# Side-chain substitutions in a nanobody designed against Cupin

The target was Cupin, with the sequence: MKIFDLDKTNAIKVDNYNSLGFYINRITSIDSKVMINFAHLEPNGIIGSHKASVNQMLIVVSGAGWVKSDNNPFIPITKNQVIFFNAGELHETKSDNGMTALIIESPDLKDDFLV

The starting nanobody, numbered sequentially along its chain, was: EVQLVESGGGVVQPGGSLRLSCAASGSTFSRLVLYWYRQAAGIERELIATIDGDGQTYYVDSVKGRFTISRDNSENTMYLQMNSLRAEDTGLYYCAALRIRRGKYKEYWGQGTLVTVSS

Backbone model:
Amino acid sequence: MKIFDLDKTNAIKVDNYNSLGFYINRITSIDSKVMINFAHLEPNGIIGSHKASVNQMLIVVSGAGWVKSDNNPFIPITKNQVIFFNAGELHETKSDNGMTALIIESPDLKDDFLV
Amino acid sequence: EVQLVESGGGVVQPGGSLRLSCAASGSTFSRLVLYWYRQAAGIERELIATIDGDGQTYYVDSVKGRFTISRDNSENTMYLQMNSLRAEDTGLYYCAALRIRRGKYKEYWGQGTLVTVSS
């Protein structure tokens, strides 16, 4: 499991098209089939422990929670973090107060833009 | 390594205010994601608030509008301003940090500071 921040310190300023105050974090680029879901995790909600079938990103959009990989302890997570799971990793996610996230899945999912 | 030390806990009446501080040692404070947690006796730690390196904040509903998280990167210190305190806010208050570098991560926890809200 890897964790990355989507903060402005690591963002790219973009002034193309007369853009002002516009910054982007590049997350991934892939040329294959991708599944993208927006997840809602209710208060006391759990994404039950299972193995990732393919590489997966969990991008926290709002709220906070806890994430666990294999036999490691739960790690605190909050908005604007990317959690990367390798295919075959056992993972579990929980939130005491609720959380929303973007879930991206692909066999070719890469984290090489993230810092 | 990062070390975190909380201070500012104490006894206060309902409706009162306290300001907690979390002093960090280490060279990476400005890049830490910072958290306040609290723990009442016999209960698991609960998240209160978060602040990231850009100053973006999150609050749980039970403290929203009453508590304010902030950070001063020049002093390597995070704060929790607690207003309109209630008996249910009694507990041991922890600061936590997540250090992230190139996908690797490590969490750090303080020892806690006790807040007692009682008449």

All structures and effects on binding described here came from computation rather than experiment.

## CDR3 and the target's N-terminal region

With Tyr105 changed to Asp in CDR3, the complex was predicted to be far looser than with the starting design, which remained the current lead. The tyrosine had rested against Met1, Ile3 and Ile75 of the target, whereas the mutant could not be placed reliably. A short, charged side chain was probably a poor substitute for an aromatic ring on this hydrophobic patch.

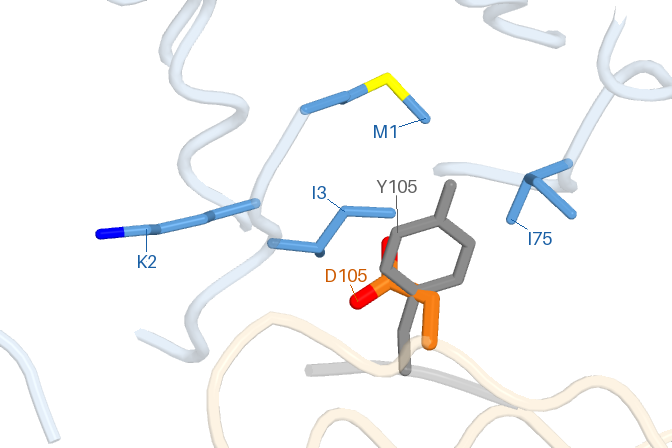
Tyr105 to Asp, laid onto the earlier design's pose, with the old side chain in gray, the new one in orange and target Met1, Lys2, Ile3 and Ile75 in blue. Each close-up shows one of several predicted models, with close polar atoms joined by dashes; the text counts only contacts that most of the models share.

Gly103 to Ser, in the same loop, gave what was expected to be a much poorer binder than the current lead. The glycine backbone had formed a hydrogen bond with the backbone of target Ile3, and no dependable binding mode emerged with serine. Such close approach of two main chains may require the small size or conformational freedom of glycine.

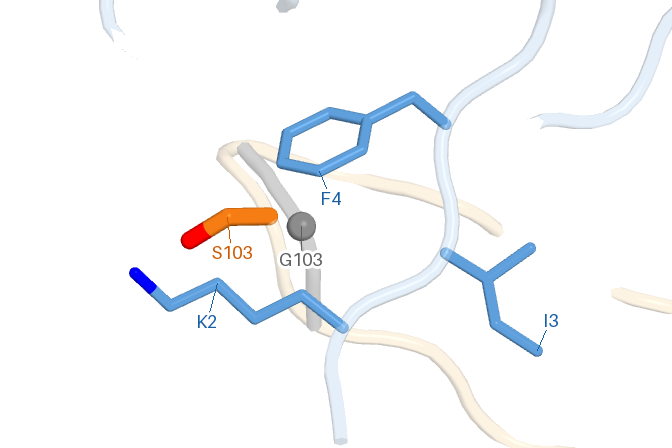
Gly103 to Ser, with target Lys2, Ile3 and Phe4.

The binder carrying Tyr105 to Pro fell far short of the current lead in predicted binding. Packing against target Met1, Ile3 and Ile75 gave way to an uncertain pose. Although proline is nonpolar, its compact ring presumably could not cover the same surface, and it may also have distorted the loop.

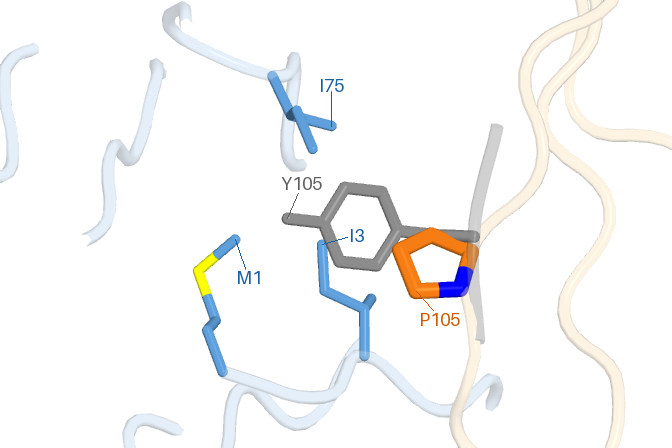
Tyr105 to Pro, with target Met1, Ile3 and Ile75.

When the CDR3 mutant Glu107 to Val was compared with the current lead, its computed binding was judged better. Glutamate had lain against target Ile75, and valine kept that contact while adding Pro76. A branched hydrocarbon probably suited these nonpolar residues better than a carboxylate, which is costly to remove from water. This mutant became the current lead.

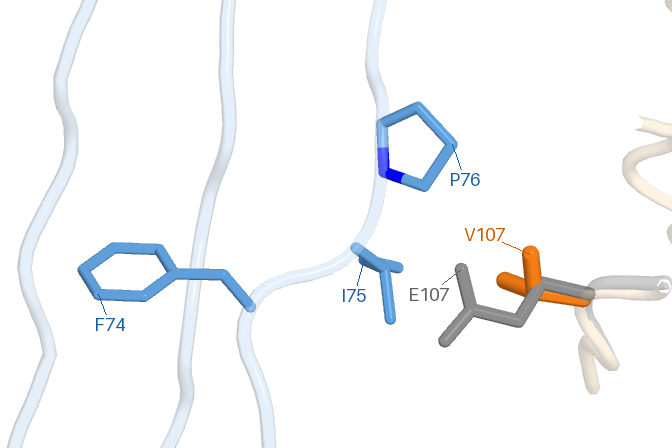
Glu107 to Val, with target Phe74, Ile75 and Pro76.

After substitution of Tyr105 to Arg, the modelled binder held the target far more loosely than the new lead did. No credible arrangement replaced the ring's contacts with target Met1, Ile3 and Ile75. Arginine has ample length, which suggested that reach could not compensate for placing a charge on this patch.

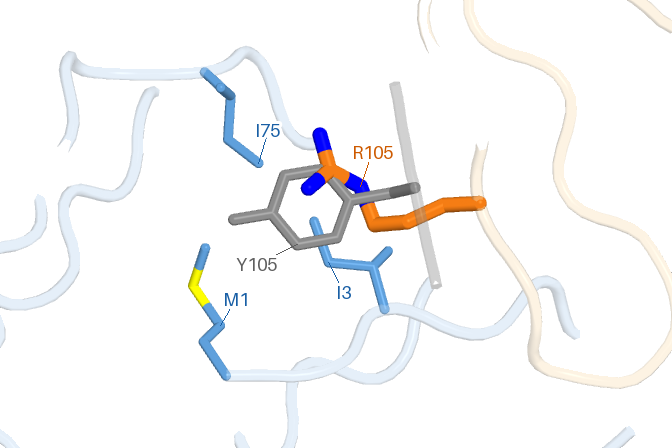
Tyr105 to Arg, with target Met1, Ile3 and Ile75.

The predicted effect of Gly103 to Asn was to weaken the interaction greatly. Asparagine leaned against target Phe4, but the backbone hydrogen bond to Ile3 was gone. Accommodating a side chain apparently disturbed the pairing of the main chains, at a cost that the new contact did not repay.

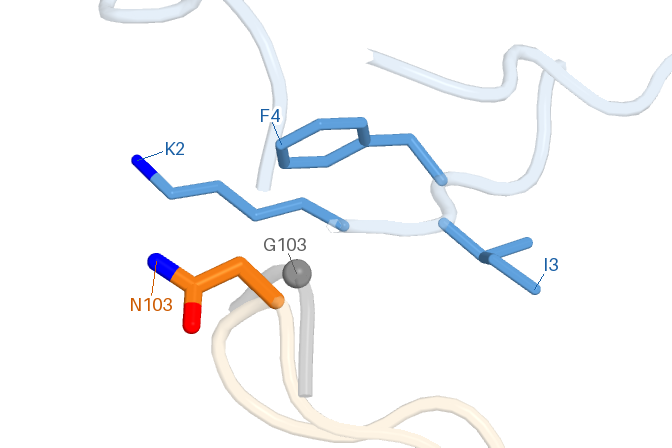
Gly103 to Asn, with target Lys2, Ile3 and Phe4.

## The surface around target Thr78 and the neighbouring strand

The complex bearing Tyr58 to Ile, in CDR2, was predicted to be looser than that of the current lead. Tyrosine had covered target Gly63 and Ala64, while isoleucine touched Gly63 and Lys79. The binder also lost the hydrogen bond from Tyr35 to target Gln81, the packing of Thr50 on target Thr78, and the backbone hydrogen bond from Thr57 to target Lys79. A flat ring may fit better over such small target residues, helping to seat the neighbouring contacts.

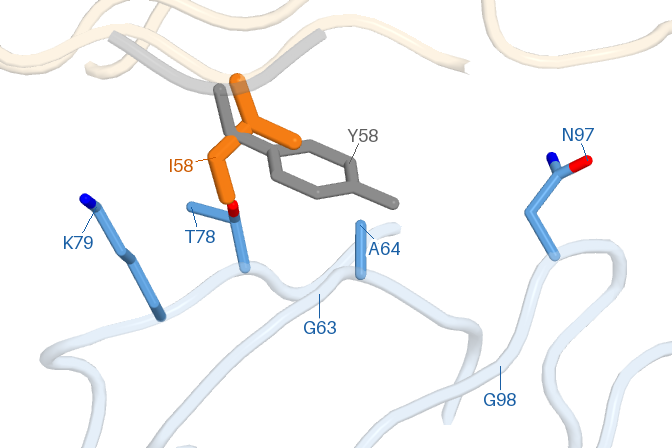
Tyr58 to Ile, with target Gly63, Ala64, Thr78, Lys79, Asn97 and Gly98.

Gly103 to Glu in CDR3 yielded a far poorer predicted binder than the current lead. Where glycine had bonded to the backbone of target Ile3, the mutant had no well-defined position. Since neutral replacements had also fared badly, the loss of glycine was a likelier cause than the added charge.

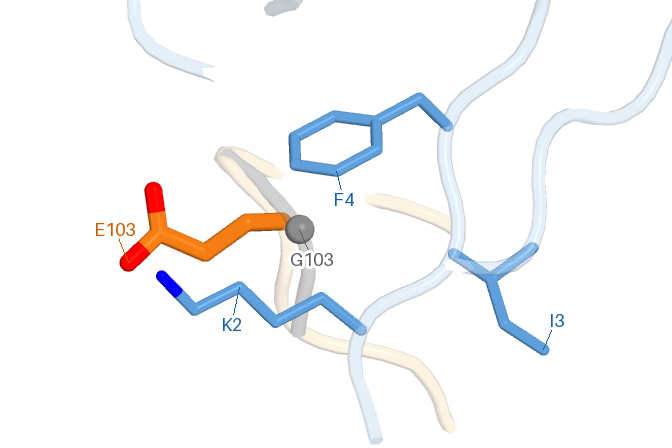
Gly103 to Glu, with target Lys2, Ile3 and Phe4.

Carrying Val33 to Trp in CDR1, the binder underperformed the current lead in computed binding. Valine had only grazed target Asp5, Thr78 and Gln81, whereas tryptophan pressed against these and Asn80. However, binder Thr50 lost its hydrogen bond to target Thr78, and binder Thr57 its backbone bond to target Lys79. The bulky indole seemed to gain its contacts at the expense of CDR2.

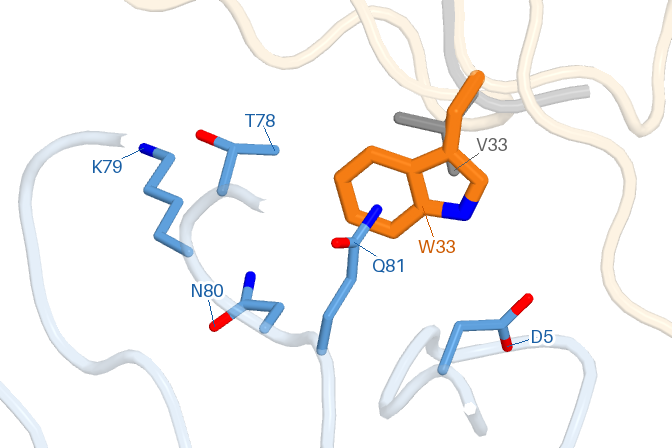
Val33 to Trp, with target Asp5, Thr78, Lys79, Asn80 and Gln81.

The CDR2 mutant Thr50 to Asn was assessed against the current lead, and its predicted binding was better. Like threonine, asparagine both packed against target Thr78 and hydrogen-bonded to it, while the bond from binder Tyr35 to target Gln81 disappeared. The contacts therefore did not explain the gain. Asn50 was carried forward with Val107 in the current lead.

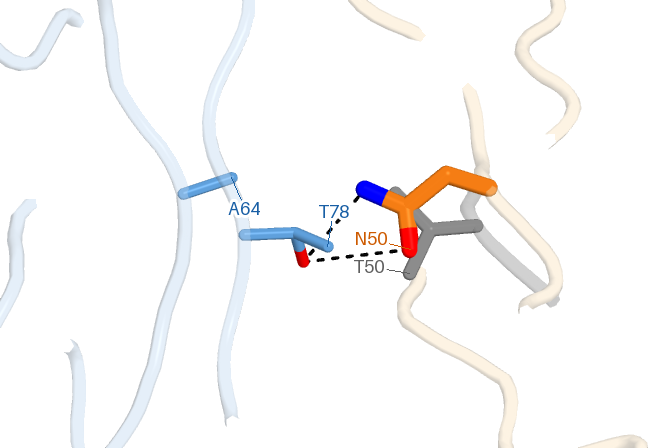
Thr50 to Asn, with target Ala64 and Thr78.

## The nonpolar surface from target Ile3 to Pro76

Once Gly103 was changed to Pro, the binder was expected to grip the target much more loosely than the current lead. The backbone pairing with target Ile3 was succeeded by no trustworthy pose. Proline lacks an amide hydrogen and restricts the backbone, so it was probably ill suited to reproducing the geometry of glycine.

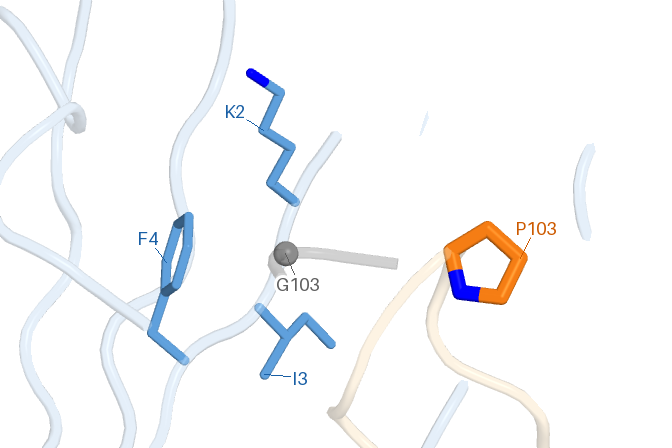
Gly103 to Pro, laid onto the earlier design's pose, with target Lys2, Ile3 and Phe4.

The main consequence of Ile100 to Phe, also in CDR3, was a sharp weakening of the modelled interaction. Isoleucine had nestled against target Ile3 and Phe4, but the mutant's placement was uncertain. Because both side chains are hydrophobic, the result pointed to shape, with the larger, rigid ring perhaps unable to fit.

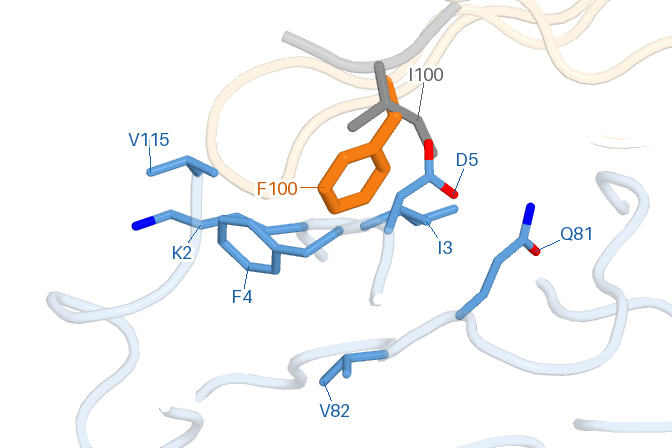
Ile100 to Phe, laid onto the earlier design's pose, with target Lys2, Ile3, Phe4, Asp5, Gln81, Val82 and Val115.

With Tyr35 to Arg in CDR1, the computed complex was far looser than with the current lead. Tyrosine had sat against target Pro76, and no convincing complex was obtained with arginine. Aromatic rings often stack favorably on proline, an arrangement that a flexible, charged side chain may have been unable to replace.

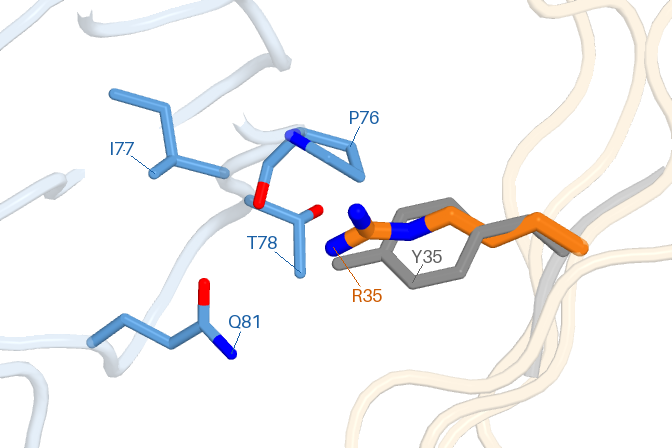
Tyr35 to Arg, with target Pro76, Ile77, Thr78 and Gln81.

Tyr105 to Arg, now made in the lead containing Asn50, again gave a far poorer predicted binder. The ring that had covered target Met1, Ile3 and Ile75 was absent, and the pose was once more unresolved. The gain in CDR2 evidently did not relieve the dependence on this tyrosine.

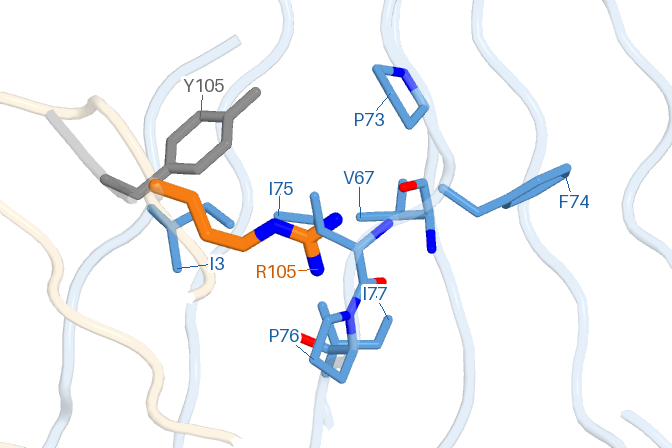
Tyr105 to Arg, laid onto the earlier design's pose, with target Ile3, Val67 and Pro73 through Ile77.

## CDR1 beside target Asp5 and Gln81

The binder with Val33 to Leu trailed the current lead by a wide margin in predicted binding. Valine had brushed target Asp5, Thr78 and Gln81, while leucine made only glancing contact with Asp5 and Gln81. Binder Tyr35 regained its hydrogen bond to target Gln81, but binder Asn50 lost its bond to target Thr78. This exchange suggested that the bond to Thr78 mattered more, and that even modest enlargement at position 33 could disturb it.

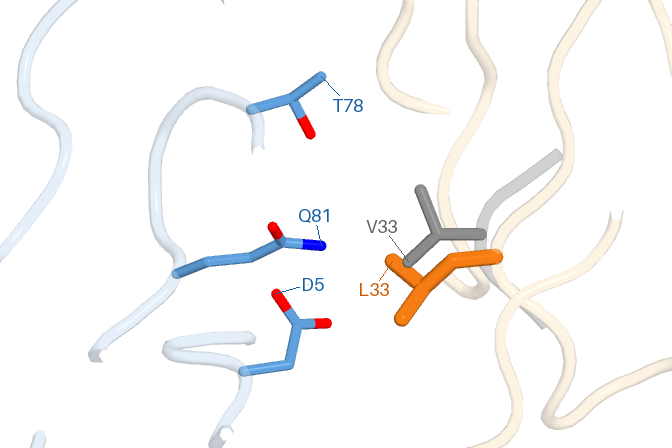
Val33 to Leu, with target Asp5, Thr78 and Gln81.

Set against the current lead, the Val33 to Tyr mutant was judged far worse in computed binding. In place of valine's marginal contacts, tyrosine packed against target Asp5, Thr78 and Gln81 and hydrogen-bonded to Asp5. Meanwhile, binder Asn50 no longer packed on target Thr78, and binder Asp54 lost both its contact with target Asp7 and its hydrogen bond to the backbone of target Lys8. As with tryptophan and leucine, added bulk appeared to unseat CDR2.

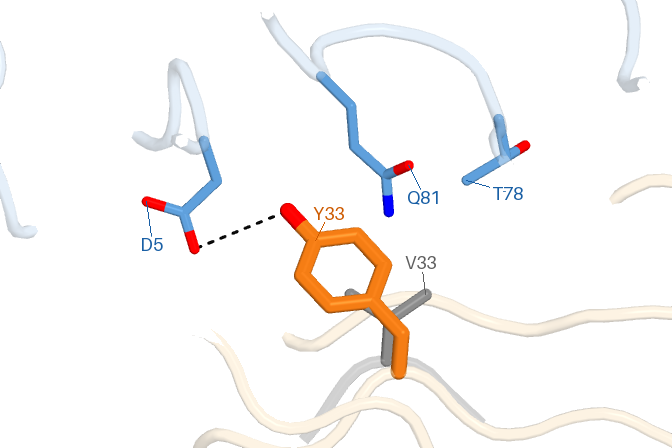
Val33 to Tyr, with target Asp5, Thr78 and Gln81.

## The interface as a whole

The best design combined Glu107 to Val with Thr50 to Asn. It was predicted to bind better than the starting nanobody, and its interface was modelled with moderate confidence.

Its sequence was: EVQLVESGGGVVQPGGSLRLSCAASGSTFSRLVLYWYRQAAGIERELIANIDGDGQTYYVDSVKGRFTISRDNSENTMYLQMNSLRAEDTGLYYCAALRIRRGKYKVYWGQGTLVTVSS

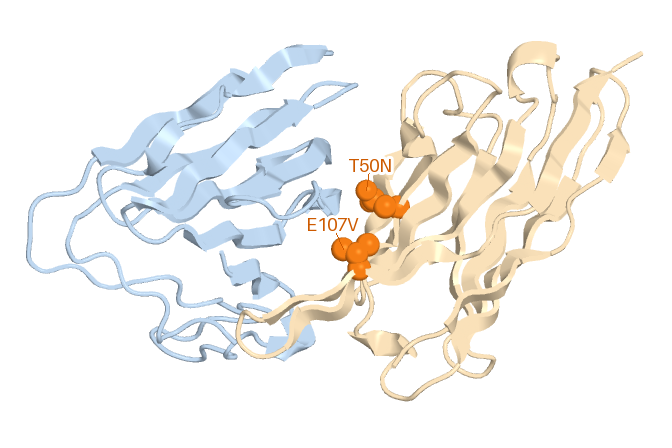
The final complex, with the target in pale blue, the binder in pale orange and the substituted side chains, Asn50 and Val107, as orange spheres.

In CDR3, the predictions favored closely fitting, largely nonpolar side chains: Ile100 against target Ile3 and Phe4, Tyr105 across target Met1, Ile3 and Ile75, and Val107 on target Ile75 and Pro76. They also favored glycine at binder position 103, paired with the backbone of target Ile3. In the other loops, they preferred aromatic Tyr35 on target Pro76, aromatic Tyr58 over target Gly63 and Ala64, polar Asn50 bonded to target Thr78, and a small valine at position 33. Binder Asp54 beside target Asp7 and Lys8, framework Tyr37 and Trp109 on target Trp66, and framework Val60 on target Asn97 completed the interface but were never varied.

The predictions disfavored every replacement tried for binder Gly103, charge or proline at 105, arginine at 35, phenylalanine at 100 and isoleucine at 58. They also argued against enlarging residue 33, where each larger side chain cost CDR2 some of its contact with target Thr78.